# Side-chain changes in a nanobody against an S4 domain protein

The target was an RNA-binding S4 domain-containing protein from a Flavobacteriales bacterium.

Target sequence: MRIDKFLWCVRLARTRSEATGFCSNGKVMIDDEIVKPSKMIYPNAVLKFKVNPIWRSFKIIEIPKSRVGAKLVNTLIIETTTQADLDLIHQIAQTNRENRSQGLKGRPTKKDRRDLDDWTN

The starting binder was a nanobody: QVQLVESGGGLVQAGGSLRLSCAASRSDVFVPWMGWYRQAPGKQRELVADIDIFGGPRYADSVKGRFTIARDNAKNTAYLQMNSLKPEDTAVYYCNAGVLGDIRQDLWGQGTQVTVSS

Predicted starting complex, target first:
């Protein structure tokens, strides 16, 4: 199965066109290589999905015939993102809440703007 | 268990603006997409807008140029800015999101009434 179809089948993309765009924009890796939308995938491959500042990681268990219901996705992929990366996302989210609740309105530094842009993209 | 927490909505006159908000109750779950559907009385639920995790938006033709969707991935929160509202925008607006965590599920919010008076 092509990786772009697989992303749609496992509900990581809402449409085939969105899935193709994710690959074309360098948001998807297979086995640590950025891939074209036409890349063929097989069970046990490692899928990575760029969610700045981390890559969310999944092991492919089984290739479906078609798009599956949300409750069946766990039979096809298992998330393998490291706890360190998940903790980083949580720390960023908590820091942002604390800054807003404390009313901090200082201008962000050049690094802060760069980090926010990478993260939201 | 993950829930969608909705806010915004209400009564506004035609030409006015509203901002809807929808947050997943946990920030550590993977939410590949978020968006809104709406349902007017006697009509089918229809897509209004959604946004992928990379910030790529989609809009129904009826709202293009008037509505803007955005998301904050750190908070798993989406925002729908609704400008130039028309009476035909009157509906219940349902947040909808895909969640990939311990339990794979499509989530729906309870719905938020938006009423646009002429």
């Amino acid at each position: 199965m092509r990786i772009d179809k697989f992303l749609w089948c496992v509900r990581l993309a809402r449409t085939r066109s969105e899935a193709t765009g994710f690959c074309s924009n360098g948001k998807v890796m297979i086995d640590d290589e950025i891939v074209k939308p036409s890349k063929m995938i097989y069970p046990n491959a490692v899928l990575k999905f760029k969610v700045n500042p981390i890559w969310r990681s999944f092991k492919i268990i089984e290739i479906p015939k078609s798009r599956v219901g949300a409750k069946l996705v766990n039979t096809l992929i298992i998330e393998t993102t490291t706890q360190a990366d998940l903790d980083l996302i949580h720390q960023i989210a908590q820091t942002n809440r604390e800054n807003r609740s404390q009313g901090l309105k200082g201008r962000p530094t050049k690094k802060d703007r760069r980090d926010l842009d990478d993260w939201t993209n | 268990q993950v829930q969608l927490v909705e806010s915004g909505g209400g009564l506004v006159q035609a030409g006015g603006s509203l901002r809807l908000s929808c947050a997943a109750s946990r920030s550590d779950v993977f939410v590949p997409w978020m968006g809104w559907y709406r349902q007017a009385p006697g009509k089918q639920r229809e897509l209004v807008a959604d946004i992928d995790i990379f910030g790529g938006p989609r809009y129904a033709d009826s709202v293009k140029g008037r509505f803007t969707i955005a998301r904050d991935n750190a908070k798993n929160t989406a925002y729908l800015q609704m400008n130039s509202l028309k009476p035909e925008d009157t509906a219940v607006y349902y947040c909808n999101a895909g969640v990939l965590g311990d339990i794979r599920q499509d989530l729906w919010g309870q719905g938020t009434q938006v009423t646009v008076s002429s």

Numbering runs sequentially along each chain, without an antibody scheme. The site on the target included a loop carrying R11, L12 and R14, helical residues E18, F22, V73 and N74, and strand residues F49, V51, R56 and F58. All structures and outcomes here were computed, and none was measured. Each variant was made from, and compared with, the current lead, initially the starting nanobody.

## D50N + F54L

In the binder's CDR2, D50 formed a salt bridge with target R14, and F54 packed against target F22, K27, F49 and K50. The predicted verdict was an impaired binder. No reliable pose emerged, possibly because asparagine lacks the charge that paired with R14.

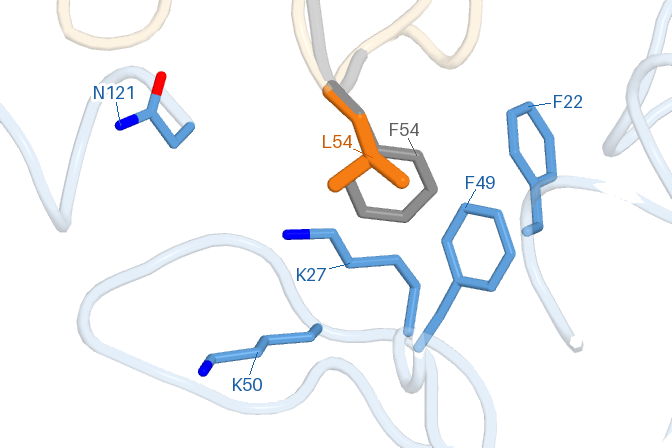
F54L overlaid on the lead's pose near target F22, K27 and F49, with the old side chain gray, the new orange and target residues blue. Only one of the repeated predictions is pictured each time, with dashes for its possible hydrogen bonds; a bond that most other predictions lack is treated as absent in the text.

## R58S + D102H

R58 in CDR2 lay against the similarly positive target R14, while D102 in CDR3 made a backbone hydrogen bond with target N74. For predicted binding, the pair was harmful. Placement became uncertain, leaving the cause unclear.

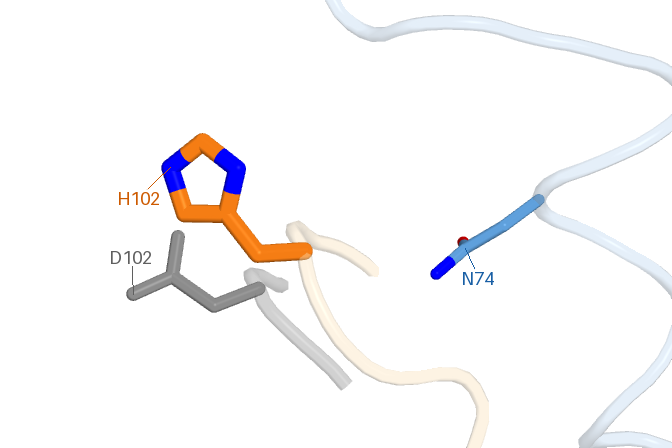
D102H overlaid on the lead's pose beside target N74.

## D28T + F54L

D28 in CDR1 grazed target R56 and L86, and F54 occupied the target's F22 patch. This variant was expected to bind about as well as the lead, which stayed. T28 made a backbone hydrogen bond with R56 and packed on L86. L54 retained F22, K27 and F49, suggesting that a ring was dispensable.

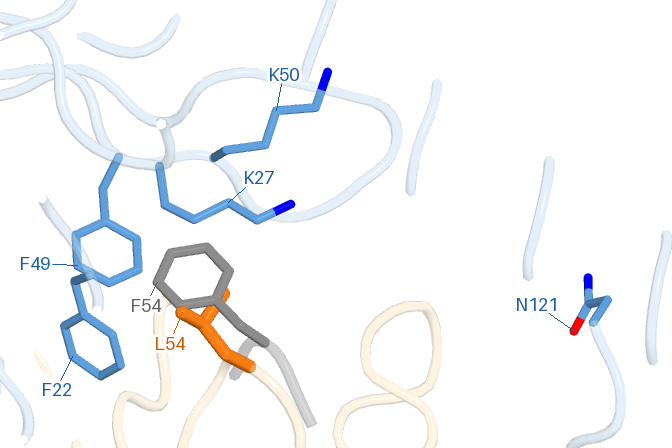
F54L near target F22, K27 and F49.

## S27T + D50F

S27 in CDR1 brushed target I89, H90 and A93, and D50 paired with target R14. Modelled engagement was reduced. The complex was unresolved, and loss of the salt bridge was again a plausible cause.

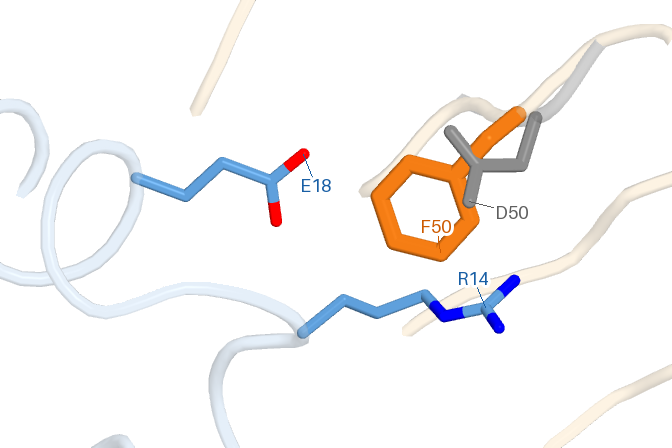
D50F overlaid on the lead's pose near target R14 and E18.

## F54M + D106V

F54 rested on the target's F22 patch, while D106 in CDR3 lightly touched target R11 and A70. The computed verdict was a poorer binder. No dependable pose was found, and the contacts did not show which change mattered.

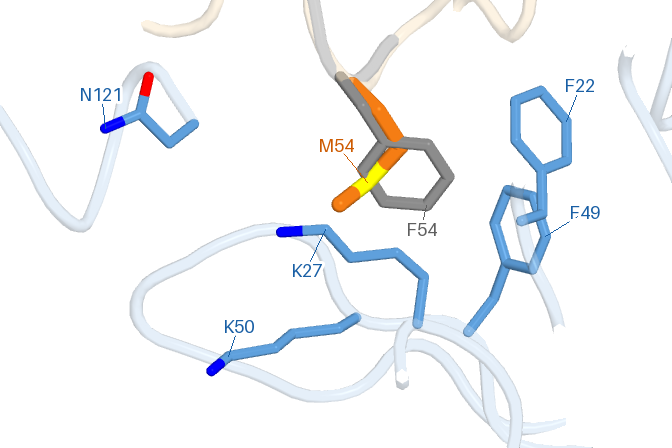
F54M overlaid on the lead's pose near target F22, K27 and F49.

## V29T + F54V

V29 in CDR1 skimmed target R56, and F54 covered the target's F22 patch. These changes were detrimental to predicted binding. The model gave no convincing complex; valine may have been too short to span the patch.

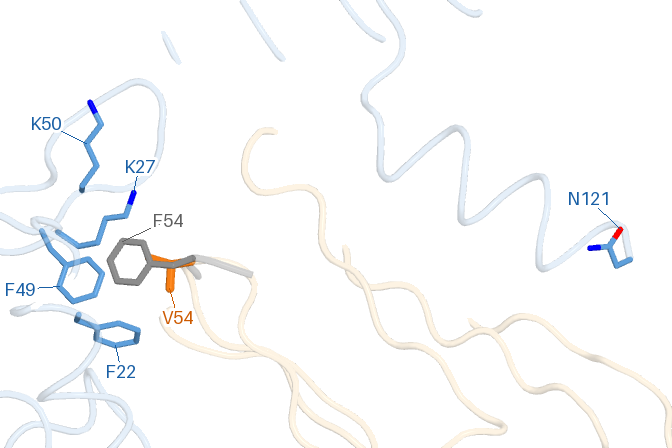
F54V near target F22, K27 and F49.

## F54L + I103L

Here the change at F54, on the same target patch, accompanied one at I103 in CDR3, which grazed target N74. Binding was expected to match the lead's, and neither change was kept. L54 held F22 and K27, apparently enough, while L103 remained peripheral.

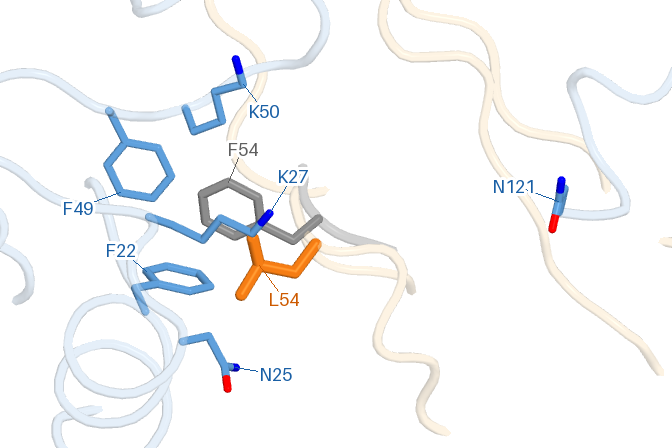
F54L near target F22, K27 and F49.

## D52A + R58P

D52 in CDR2 packed on target F22 near the similarly negative E18, and R58 adjoined target R14. Predicted engagement fell. Both changes removed a like-charge pairing, yet no trustworthy pose resulted. Proline may have distorted the backbone, or arginine's packing may have mattered, as R58S also suggested.

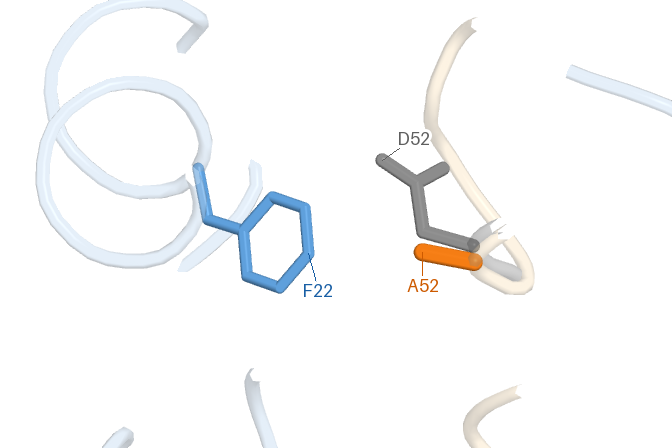
D52A overlaid on the lead's pose beside target F22.

## P32R + F54M

P32 in CDR1 made slight contact with target R11 and L12, and F54 lay on the target's F22 patch. The predicted verdict was an equivalent binder, so the lead stayed. R32 packed on R11 and L12 and hydrogen-bonded to the R11 backbone, although binder D50 lost its packing on target R14. M54 retained F22, K27 and F49, suggesting that methionine alone did not explain the earlier F54M + D106V result.

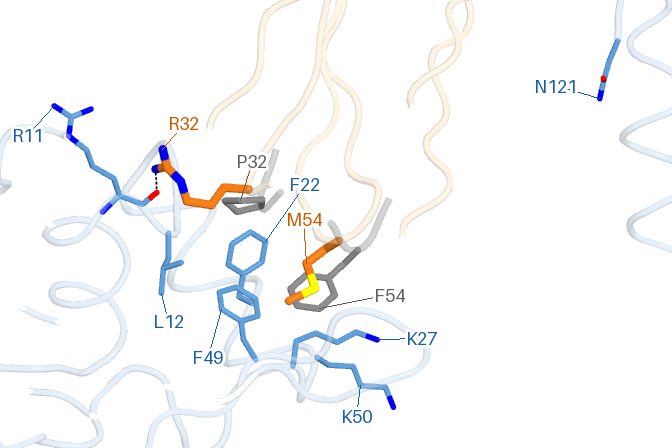
P32R + F54M near target R11, L12, F22 and F49.

## P32W + R104G

P32 bordered target R11 and L12, whereas R104 in CDR3 had no steady partner. The pair hurt predicted binding. The binder could not be placed reliably; a bulky indole or a more flexible CDR3 might have been responsible.

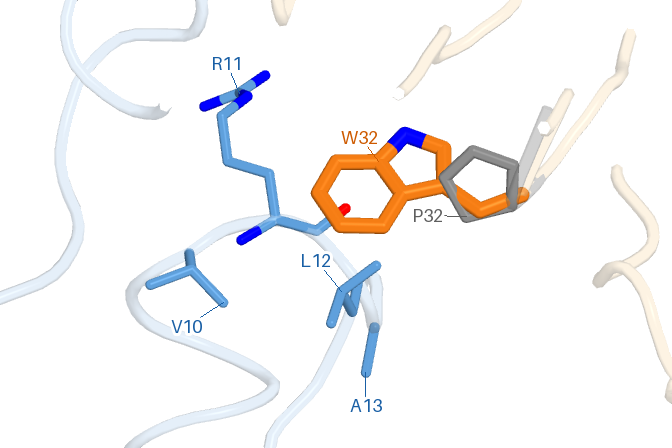
P32W overlaid on the lead's pose near target R11 and L12.

## W33Y + R104Y

W33 in CDR1 packed against target R14, and R104 lacked a stable contact. This variant was expected to bind less avidly than the lead. Its pose was uncertain, perhaps because tyrosine offered R14 a smaller aromatic face than tryptophan did.

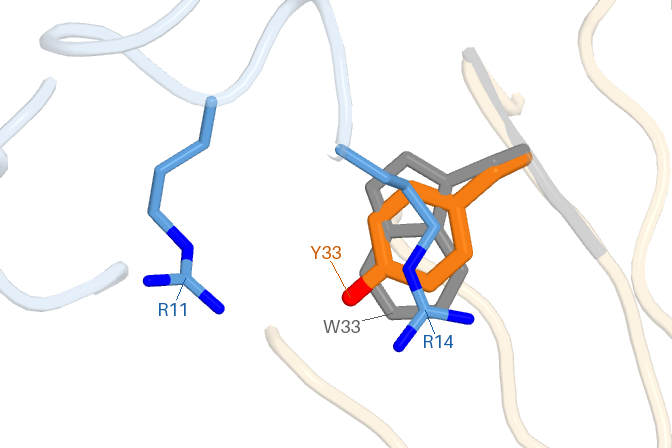
W33Y overlaid on the lead's pose near target R11 and R14.

## D50Y + G101K

D50 held target R14, and G101 in CDR3 brushed target N74. Computed engagement declined, with no clear binding mode. Amide and aromatic replacements of D50 had all fared poorly, pointing to a need for its charge, although each came with another change.

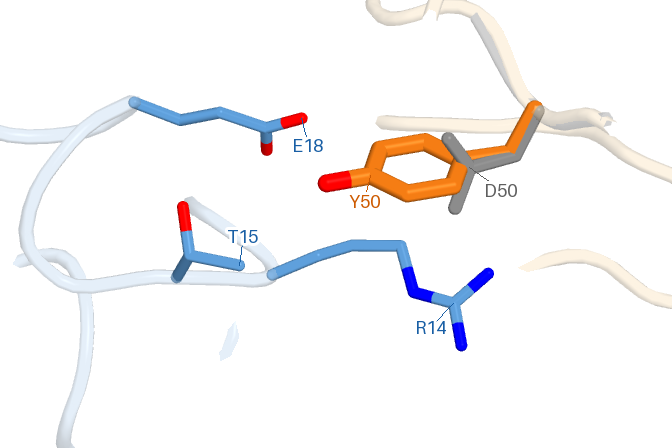
D50Y overlaid on the lead's pose near target R14 and E18.

## D52N + Q105A

D52 sat near the negative charge of target E18, and Q105 in CDR3 grazed target A70. The predicted verdict was an improved binder, and both changes entered the lead. N52 hydrogen-bonded to E18 and packed on it and F22, A105 packed on A70, and binder F54 lost target K50. Replacing a repelling carboxylate with a hydrogen-bond donor plausibly helped, though neither change was tested alone.

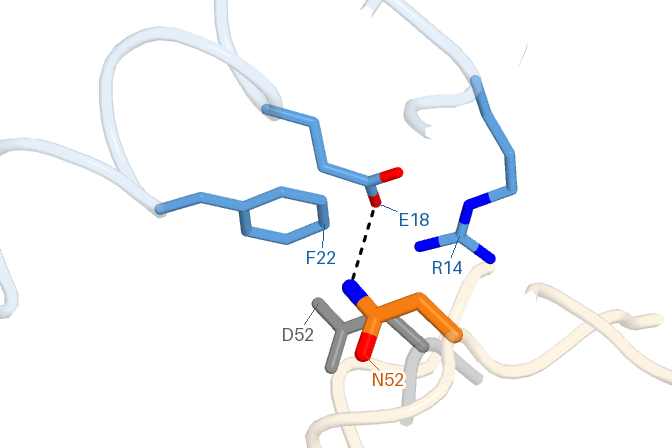
D52N near target R14, E18 and F22.

## N52D + I103P

N52 was hydrogen-bonded to target E18, and I103 skimmed target N74. For predicted binding, the pair was inconsequential, and the lead kept N52 and I103. D52 restored the like-charge pairing, P103 packed on target K71, and binder A105 left target A70. Either proline offset the loss, or the amide mattered less than it had seemed.

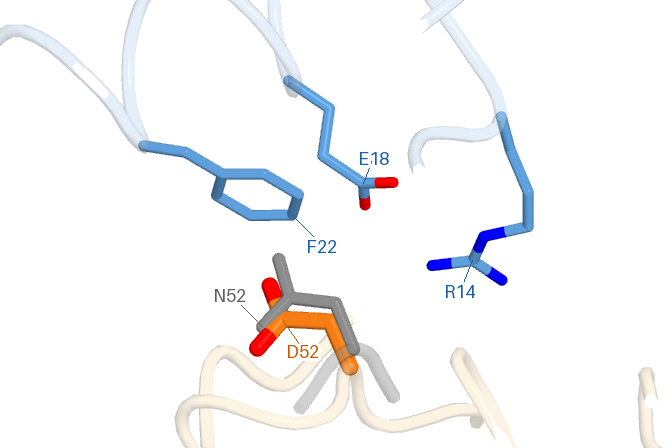
N52D near target R14, E18 and F22.

## I103P + R104Y

I103 lay at the edge of target N74, and R104 still had no steady partner. This variant was expected to bind far more avidly and became the current lead.

Y104 packed on target R11, A70 and V73, hydrogen-bonded to the R11 backbone, and made a backbone hydrogen bond with N74. Binder D106 gained a salt bridge with R11, while A105 lost its packing on A70. P103 only grazed N74.

Tyrosine probably suited this spot by combining a ring for packing with a hydroxyl for hydrogen bonding, and proline may have stiffened the loop. Context evidently mattered, since R104Y had fared poorly alongside W33Y in the earlier lead.

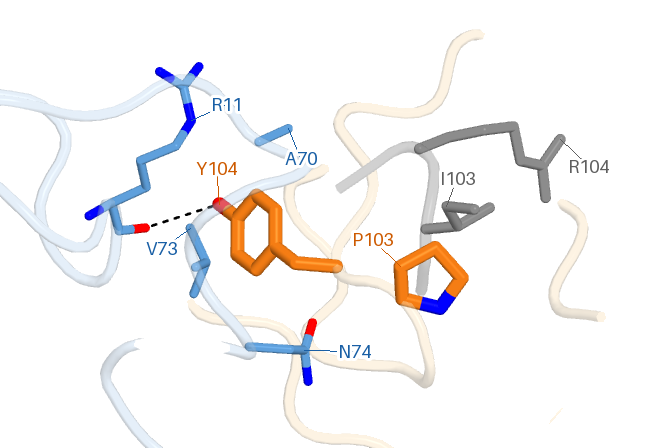
I103P + R104Y near target R11, A70, V73 and N74, with the old binder overlaid on the new pose.

## I53L + Y104H

I53 in CDR2 packed on target V51, and Y104 linked target R11 to A70, V73 and N74. Predicted engagement dropped sharply, so the lead stayed. L53 still touched V51 and binder L100 gained target V73, but H104 kept only V73. The shorter histidine, lacking a hydroxyl, was the likelier cause.

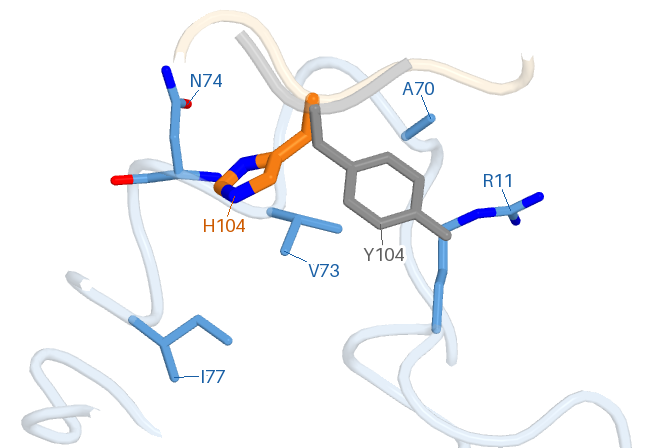
Y104H near target R11, A70, V73 and N74.

## What the predictions favored

The best design carried D52N + I103P + R104Y + Q105A. It was predicted to bind far better than the start, with moderate confidence in its interface.

Final sequence: QVQLVESGGGLVQAGGSLRLSCAASRSDVFVPWMGWYRQAPGKQRELVADINIFGGPRYADSVKGRFTIARDNAKNTAYLQMNSLKPEDTAVYYCNAGVLGDPYADLWGQGTQVTVSS

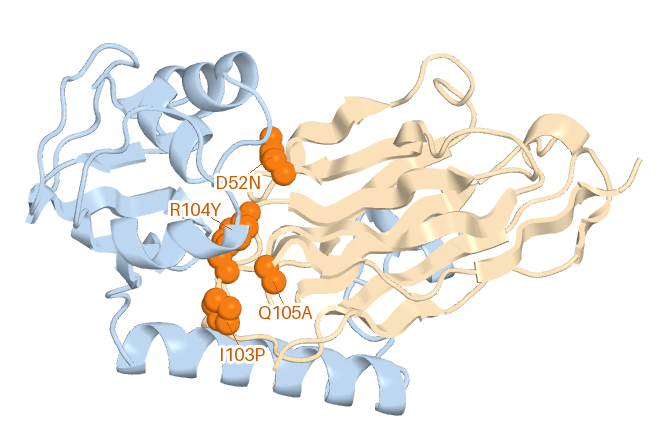
The final complex, with the target pale blue, the binder pale orange and changed side chains as orange spheres.

The predictions favored tyrosine at binder position 104, beside P103, reaching target R11, A70, V73 and N74, with D106 supplying an acid for R11. Around target R14, they favored the acid D50 and the broad ring of W33. Near target E18, a neutral amide at binder position 52 was a more tentative preference.

Nonpolar packing came from binder F30 on target L12, F49 and F58, and from I53 on target V51, although F30 was never varied. Binder position 54 needed only a sizeable hydrophobic side chain against target F22, with leucine and methionine tolerated in some pairings.

Since all changes came in pairs, the cautions remained inferences. The predictions argued against removing the charge at binder position 50, shrinking W33 or Y104, shortening F54 to valine, or replacing R58 with serine or proline simply to relieve a like-charge contact.